# Shaping a minibinder against a Pleomorphomonas Hpt domain

A phenylalanine sits in a loop between helices of the target, an Hpt domain-containing protein from Pleomorphomonas. Around it lie glutamates, leucines and helical glycines, the surface facing a 77-residue minibinder.

Target sequence: MNDDERMNGSPIDLRHLAEQTFGNAELEAEVLRLFLKQSRDCLDRLSATPDAGIAHLLLGSARGIGARAVAEAASALESALLRGSDGGADLVRLREAVAAATAFVEARLGGRG

Starting binder: SEEEEEAERRRREYLGQILLMEVIVRFVIRKKNVSAADLEEIERAREAVLEAAERAEGFPEAYEEAMRVLRRIYLSN

Folding the sequences together gives this model.
Amino acid sequence: MNDDERMNGSPIDLRHLAEQTFGNAELEAEVLRLFLKQSRDCLDRLSATPDAGIAHLLLGSARGIGARAVAEAASALESALLRGSDGGADLVRLREAVAAATAFVEARLGGRG
Amino acid sequence: SEEEEEAERRRREYLGQILLMEVIVRFVIRKKNVSAADLEEIERAREAVLEAAERAEGFPEAYEEAMRVLRRIYLSN
């Protein structure tokens, strides 16, 4: 099941992204660039200091563009931090999810059709 | 101050979605022939989102309404 989801699933829900960007490629690119900047900034800060608020910020950014795995990992990290856990395993998973989404976004912005 | 610090924390909770909305607002205004009435409607929707974020109440509803307004204006112009 999880392997099938990874093999068949896109890191970005493209239907959701199209809905948020009105089907416009220029707006899509602007929104995706915002996500790349936000996710990098959030991960840098989370790596330096666990912070549930920063995890929540990344959750919101990810939901906005349909980055479902990033949103799920950010939510898990936020929950762990609010429980008083250090969130280390959740941060590893979040990094992995962001890396996958970043690779997809970079390929899409590079115009590979 | 304490009030400014608390308002900043509440705003930070929704910052990602607010930044997304702001990108979309600027895009619609920049790329479309937006009437004065439509511009006022966009600004009201934007302000409602910011107020909902500061109150930490009603943000999902305000955000959805703002996106609905932006989509309608974008598609009709």

All structures and binding effects here are computed, and only experiments could confirm them. Each round mutates the template, meaning the best design so far.

## The first helix and the loop it faces

What happens when the binder takes V23L and F27Y together? The pair underperforms the template in silico. In the binder's first helix, Leu23 rests against target Glu30 and Leu34, which valine only grazed. Tyr27 adds a hydrogen bond to target Asn24 but gives up phenylalanine's contact with Glu26. Either mutation could be responsible.

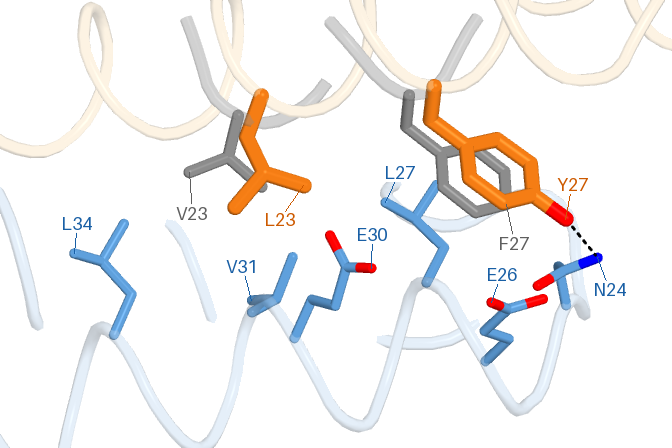
V23L and F27Y near target Asn24, Glu26, Glu30 and Leu34, with old side chains gray, new ones orange and target residues blue. These views use one predicted model apiece and draw its polar contacts as dashes; the description keeps to bonds found in a majority of the models.

How does R71N fare in the binder's third helix? It underperforms in silico. Asparagine touches the target's loop residue Phe22, as arginine did, and binder Met67 joins in, so the contacts leave the decline unexplained.

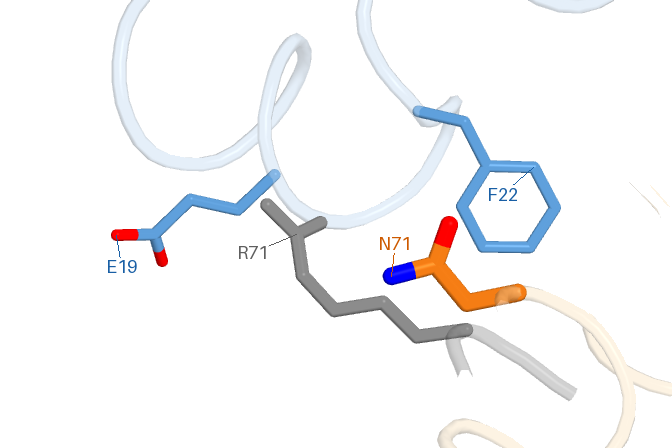
R71N beside target Glu19 and Phe22.

What about L20M with V23Y? In silico, this variant underperforms. Binder Met20 keeps leucine's contacts with target Val31 and Gly64 and adds Ile65, while Tyr23 hydrogen-bonds to target Glu30 and leans on Leu34. Extra contacts need not mean a better fit.

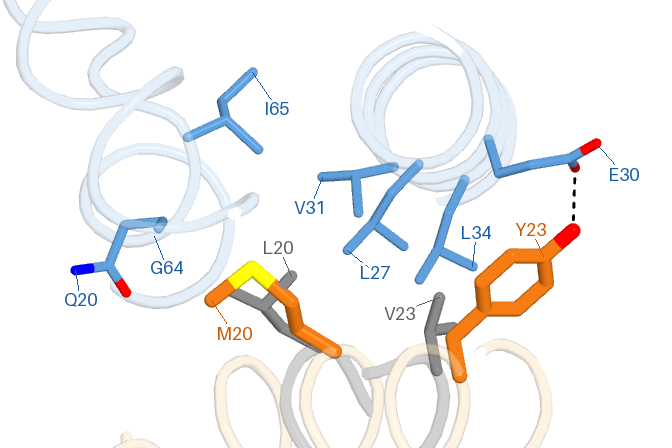
L20M and V23Y among target Glu30, Val31, Leu34, Gly64 and Ile65.

Can the binder carry I24W and F27H? The variant underperforms by a wide margin in silico and cannot be placed reliably on the target. In the template, Ile24 nestles against target Phe22 and Leu27, and Phe27 covers target Asn24, Glu26 and Leu27. A bulky indole and a more polar ring may disrupt this shared patch.

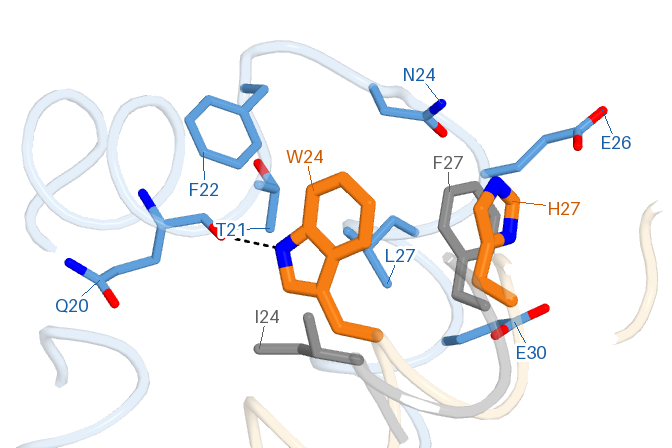
I24W and F27H near target Phe22, Asn24, Glu26 and Leu27.

How do Q17N and I24M compare with the template? They underperform heavily in silico, with no dependable binding arrangement. Binder Gln17 only brushed target Gly60, so suspicion falls on losing isoleucine's branched shape against Phe22 and Leu27, though the pairing cannot prove it.

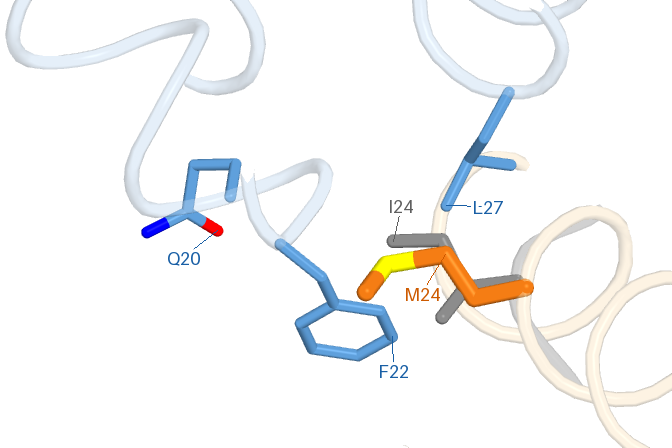
I24M beside target Gln20, Phe22 and Leu27.

## The third helix over Phe22

What does Y74T do? It outperforms the template in silico and is carried forward. Tyrosine lay against target Phe22 and hydrogen-bonded to Asn24; the smaller threonine touches both without that bond. Binder Met67 also reaches Phe22, while binder Glu13 loses a backbone hydrogen bond with target His56. The loop may settle differently against the helix, but the contacts offer no clear cause.

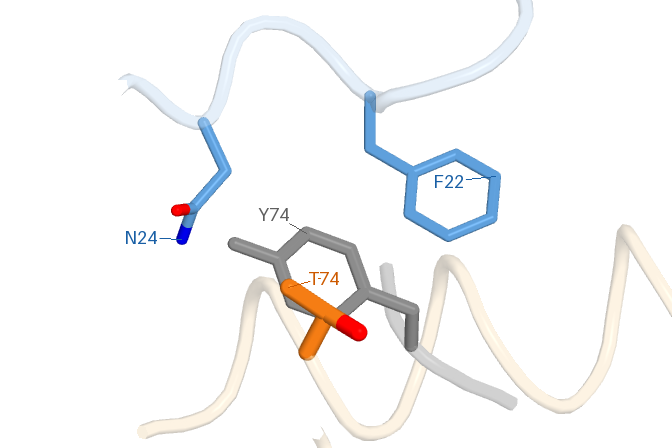
Y74T beside target Phe22 and Asn24.

How does the new template respond to R71W? The mutant underperforms sharply in silico. Tryptophan still meets target Phe22 and the Glu13 bond to His56 returns, but binder Thr74 loses target Asn24. Since asparagine also fell short here, arginine's long, flexible, charged side chain may suit this edge of the site.

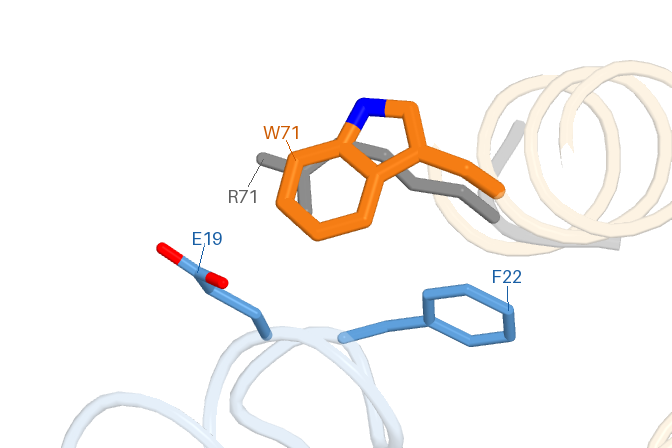
R71W beside target Glu19 and Phe22.

And L75F, further along the same helix? It underperforms in silico. Phenylalanine lies against target Phe22, which leucine scarcely reached, yet Thr74 again parts from target Asn24. Added bulk may nudge the helix away from the loop.

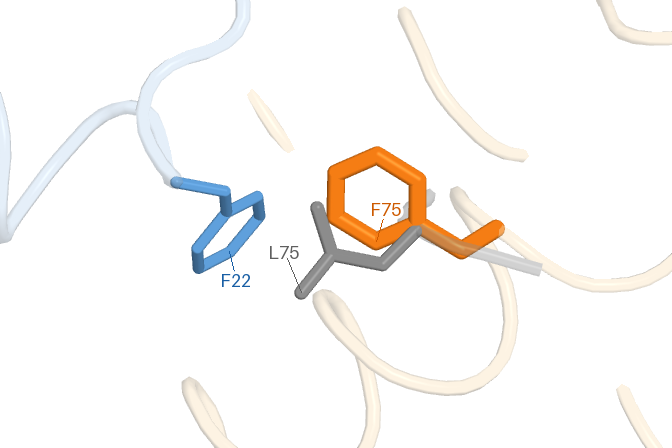
L75F beside target Phe22.

## The middle and rim of the interface

What comes of combining L20Q with T74Y? Together they outperform the template in silico and replace it. Binder Gln20 retains leucine's contacts with target Val31 and Gly64, and hydrogen-bonds to the Gly64 backbone and the target's own Gln20. Tyr74 regains its bond to target Asn24. Elsewhere, binder Arg12 forms a salt bridge with target Asp51, while some contacts fade, including Met67 with Phe22.

Because tyrosine is restored, this design differs from the start only by L20Q, which isolates glutamine's predicted benefit over the starting leucine. Glycine leaves backbone accessible, and an amide can plausibly exploit that.

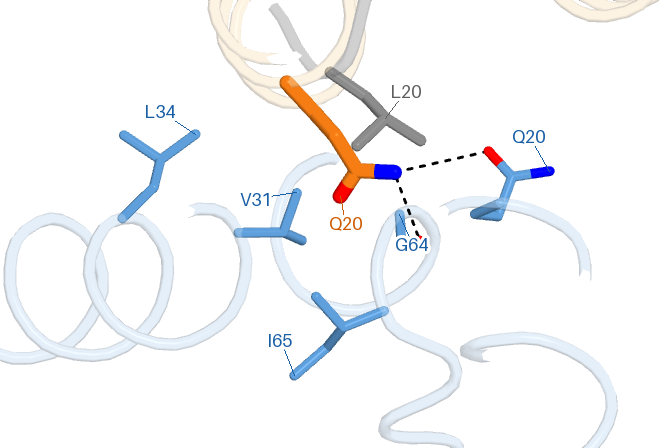
L20Q among target Gln20, Val31 and Gly64.

What does I24W do alone? It underperforms drastically in silico, leaving no trustworthy model of the complex. This mutation is therefore enough to unsettle the predicted interface, probably because the space beside target Phe22 and Leu27 fits isoleucine closely.

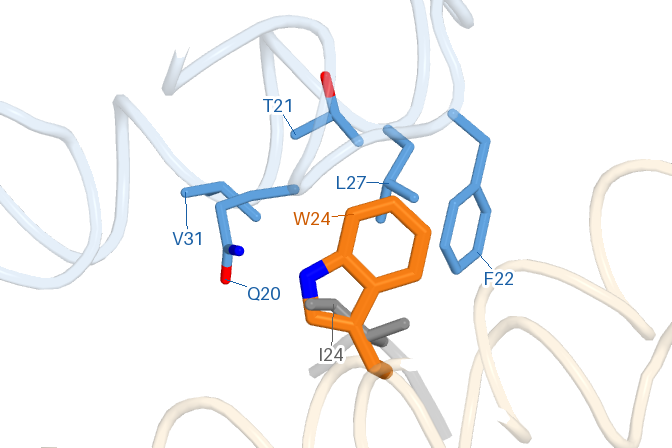
I24W near target Phe22 and Leu27, with the variant laid onto the earlier design's pose.

How do V23F and R30L perform? In silico they underperform severely, and the binder's position becomes uncertain. In the template, Val23 touches target Glu30 and binder Arg30 forms a salt bridge with it. Leucine cannot supply that charge and phenylalanine may crowd the spot, but the effects cannot be separated.

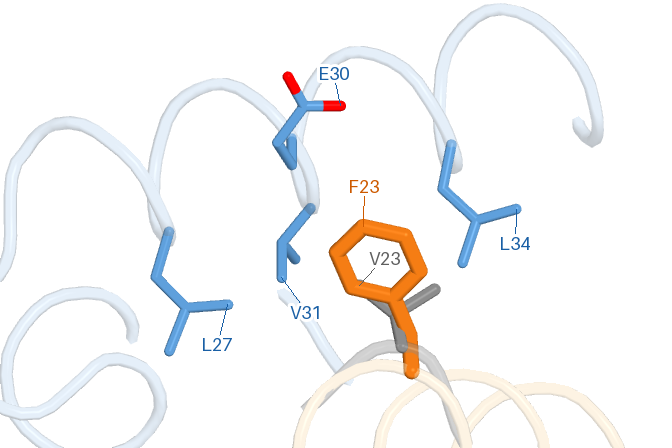
V23F near target Leu27, Glu30, Val31 and Leu34.

What follows from Y74K? Lysine underperforms tyrosine in silico. It keeps target Phe22 but loses Asn24, and binder Lys31 loses its salt bridge with target Glu26. Tyrosine and threonine both reached Asn24, suggesting that this position should engage both loop residues.

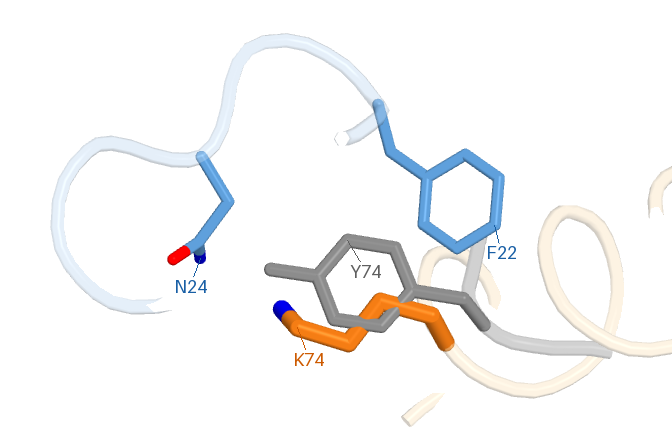
Y74K beside target Phe22 and Asn24.

## Along the first helix and away from the target

Where does G16Q with V23L leave the binder? It underperforms the template in silico. Binder Gln16 presses against target Gly60 and Ser61, which glycine hardly touched, and Leu23 extends to target Leu34. Meanwhile, binder Arg12 loses its salt bridge with Asp51, and binder Tyr63 its hydrogen bond to target Gln20. The larger side chains may shift the helix.

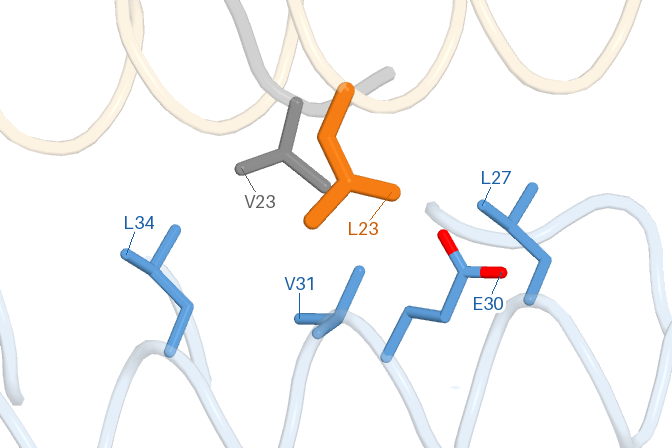
V23L near target Glu30 and Leu34.

What about G16A with R55E? This pair outperforms the template in silico, and both mutations are kept. Binder Ala16 meets target Gly60 and Ser61, although the hydrogen bonds from binder Gln20 and Tyr63 to target Gln20 disappear. Position 55, in the second helix, makes no lasting target contact with either residue. A methyl group could fill a shallow gap and stabilize the helix, but the charge reversal may also contribute.

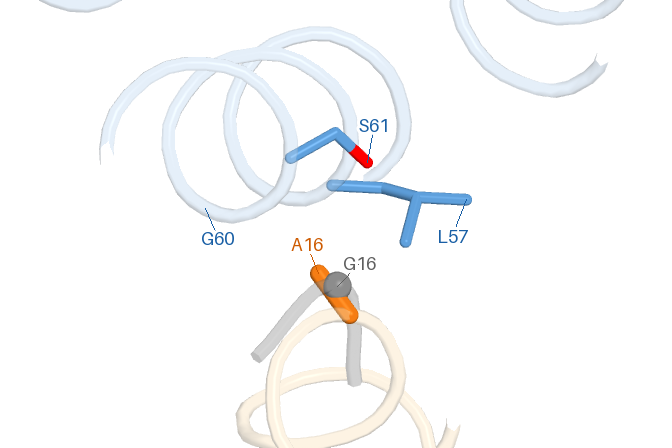
G16A beside target Leu57, Gly60 and Ser61.

How does the binder take R12Q and F27Y? It underperforms markedly in silico. Binder Gln12 touches target Gly53, whereas arginine in this template only skimmed Asp51 and Gly53. Tyr27 keeps phenylalanine's partners and adds hydrogen bonds to target Asn24 and Glu26. These contacts do not account for the drop.

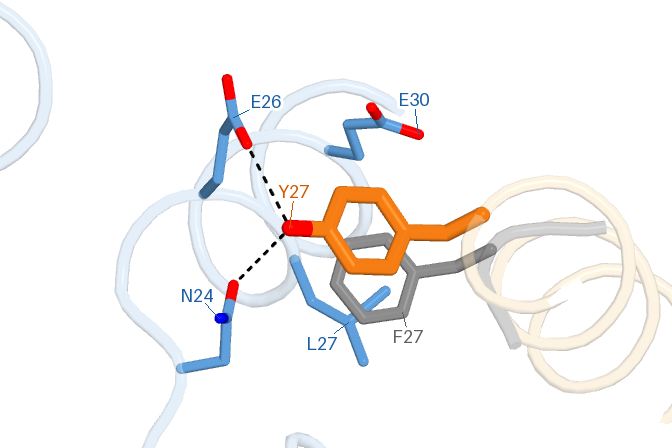
F27Y among target Asn24, Glu26, Leu27 and Glu30.

What results from E13F with F27M? The design underperforms by a long way in silico. Binder Phe13 still touches target His56, without the backbone hydrogen bond, and Met27 trades target Asn24 for Glu30. Binder Gln20 loses its bond to Gly64, and Arg30 its salt bridge with Glu30, hinting at a disturbance along the helix.

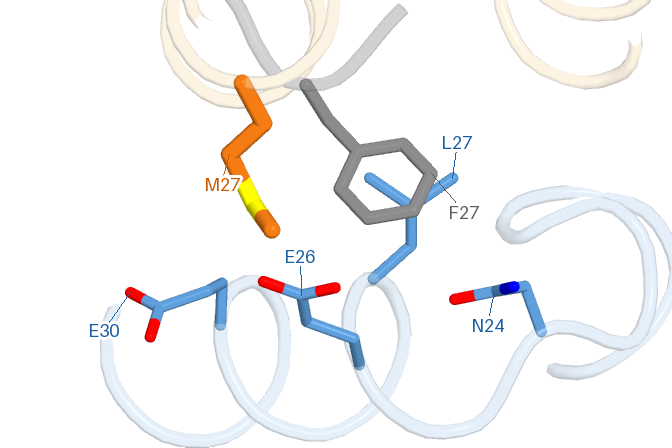
F27M among target Asn24, Glu26, Leu27 and Glu30.

What does E8A change near the start of the first helix? It performs on a par with the template in silico and is not adopted. Neither glutamate nor alanine has a persistent target contact there.

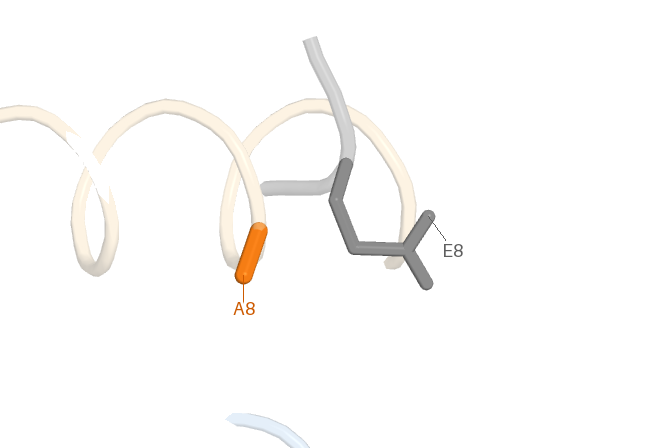
E8A with the old binder laid onto the new pose and no target residue close enough to draw.

## What this target wants

The best design carries G16A, L20Q and R55E. It far outperforms the starting binder in silico, and its interface is predicted with confidence.

Final binder: SEEEEEAERRRREYLAQILQMEVIVRFVIRKKNVSAADLEEIERAREAVLEAAEEAEGFPEAYEEAMRVLRRIYLSN

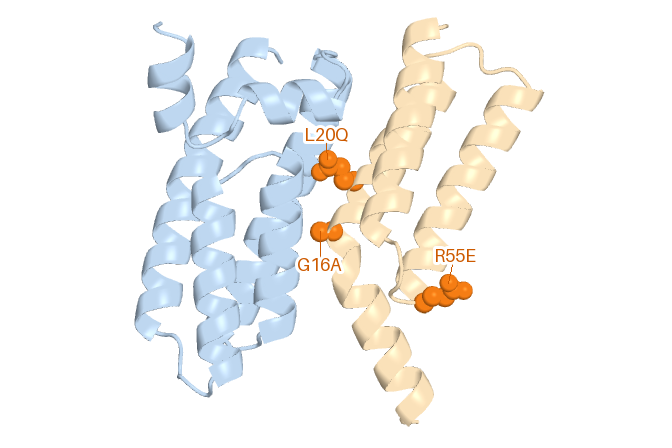
The final complex, with the target pale blue, the binder pale orange and side chains that differ from the start as orange spheres.

The predictions favor a binder that surrounds target Phe22 with Ile24, Leu70, Arg71 and Tyr74. Arg71 also hydrogen-bonds to the target's Glu19 backbone, and position 74 does best with a hydroxyl-bearing residue that reaches Asn24. Along the first helix, they favor a small alanine at 16, a glutamine at 20 bonding to the Gly64 backbone, and phenylalanine at 27 over target Leu27. Binder Arg30 and Lys31 complement target Glu26 and Glu30, while Glu13, Leu15 and Leu19 meet target His56, Leu57 and Leu34, respectively.

The models argue against larger aromatics at binder positions 24, 71 and 75, asparagine at 71 and lysine at 74. Enlarging Val23 or replacing Phe27 also fared poorly, though always alongside another mutation. Across this surface, the predictions favor closely fitting side chains and well-placed polar groups over added bulk.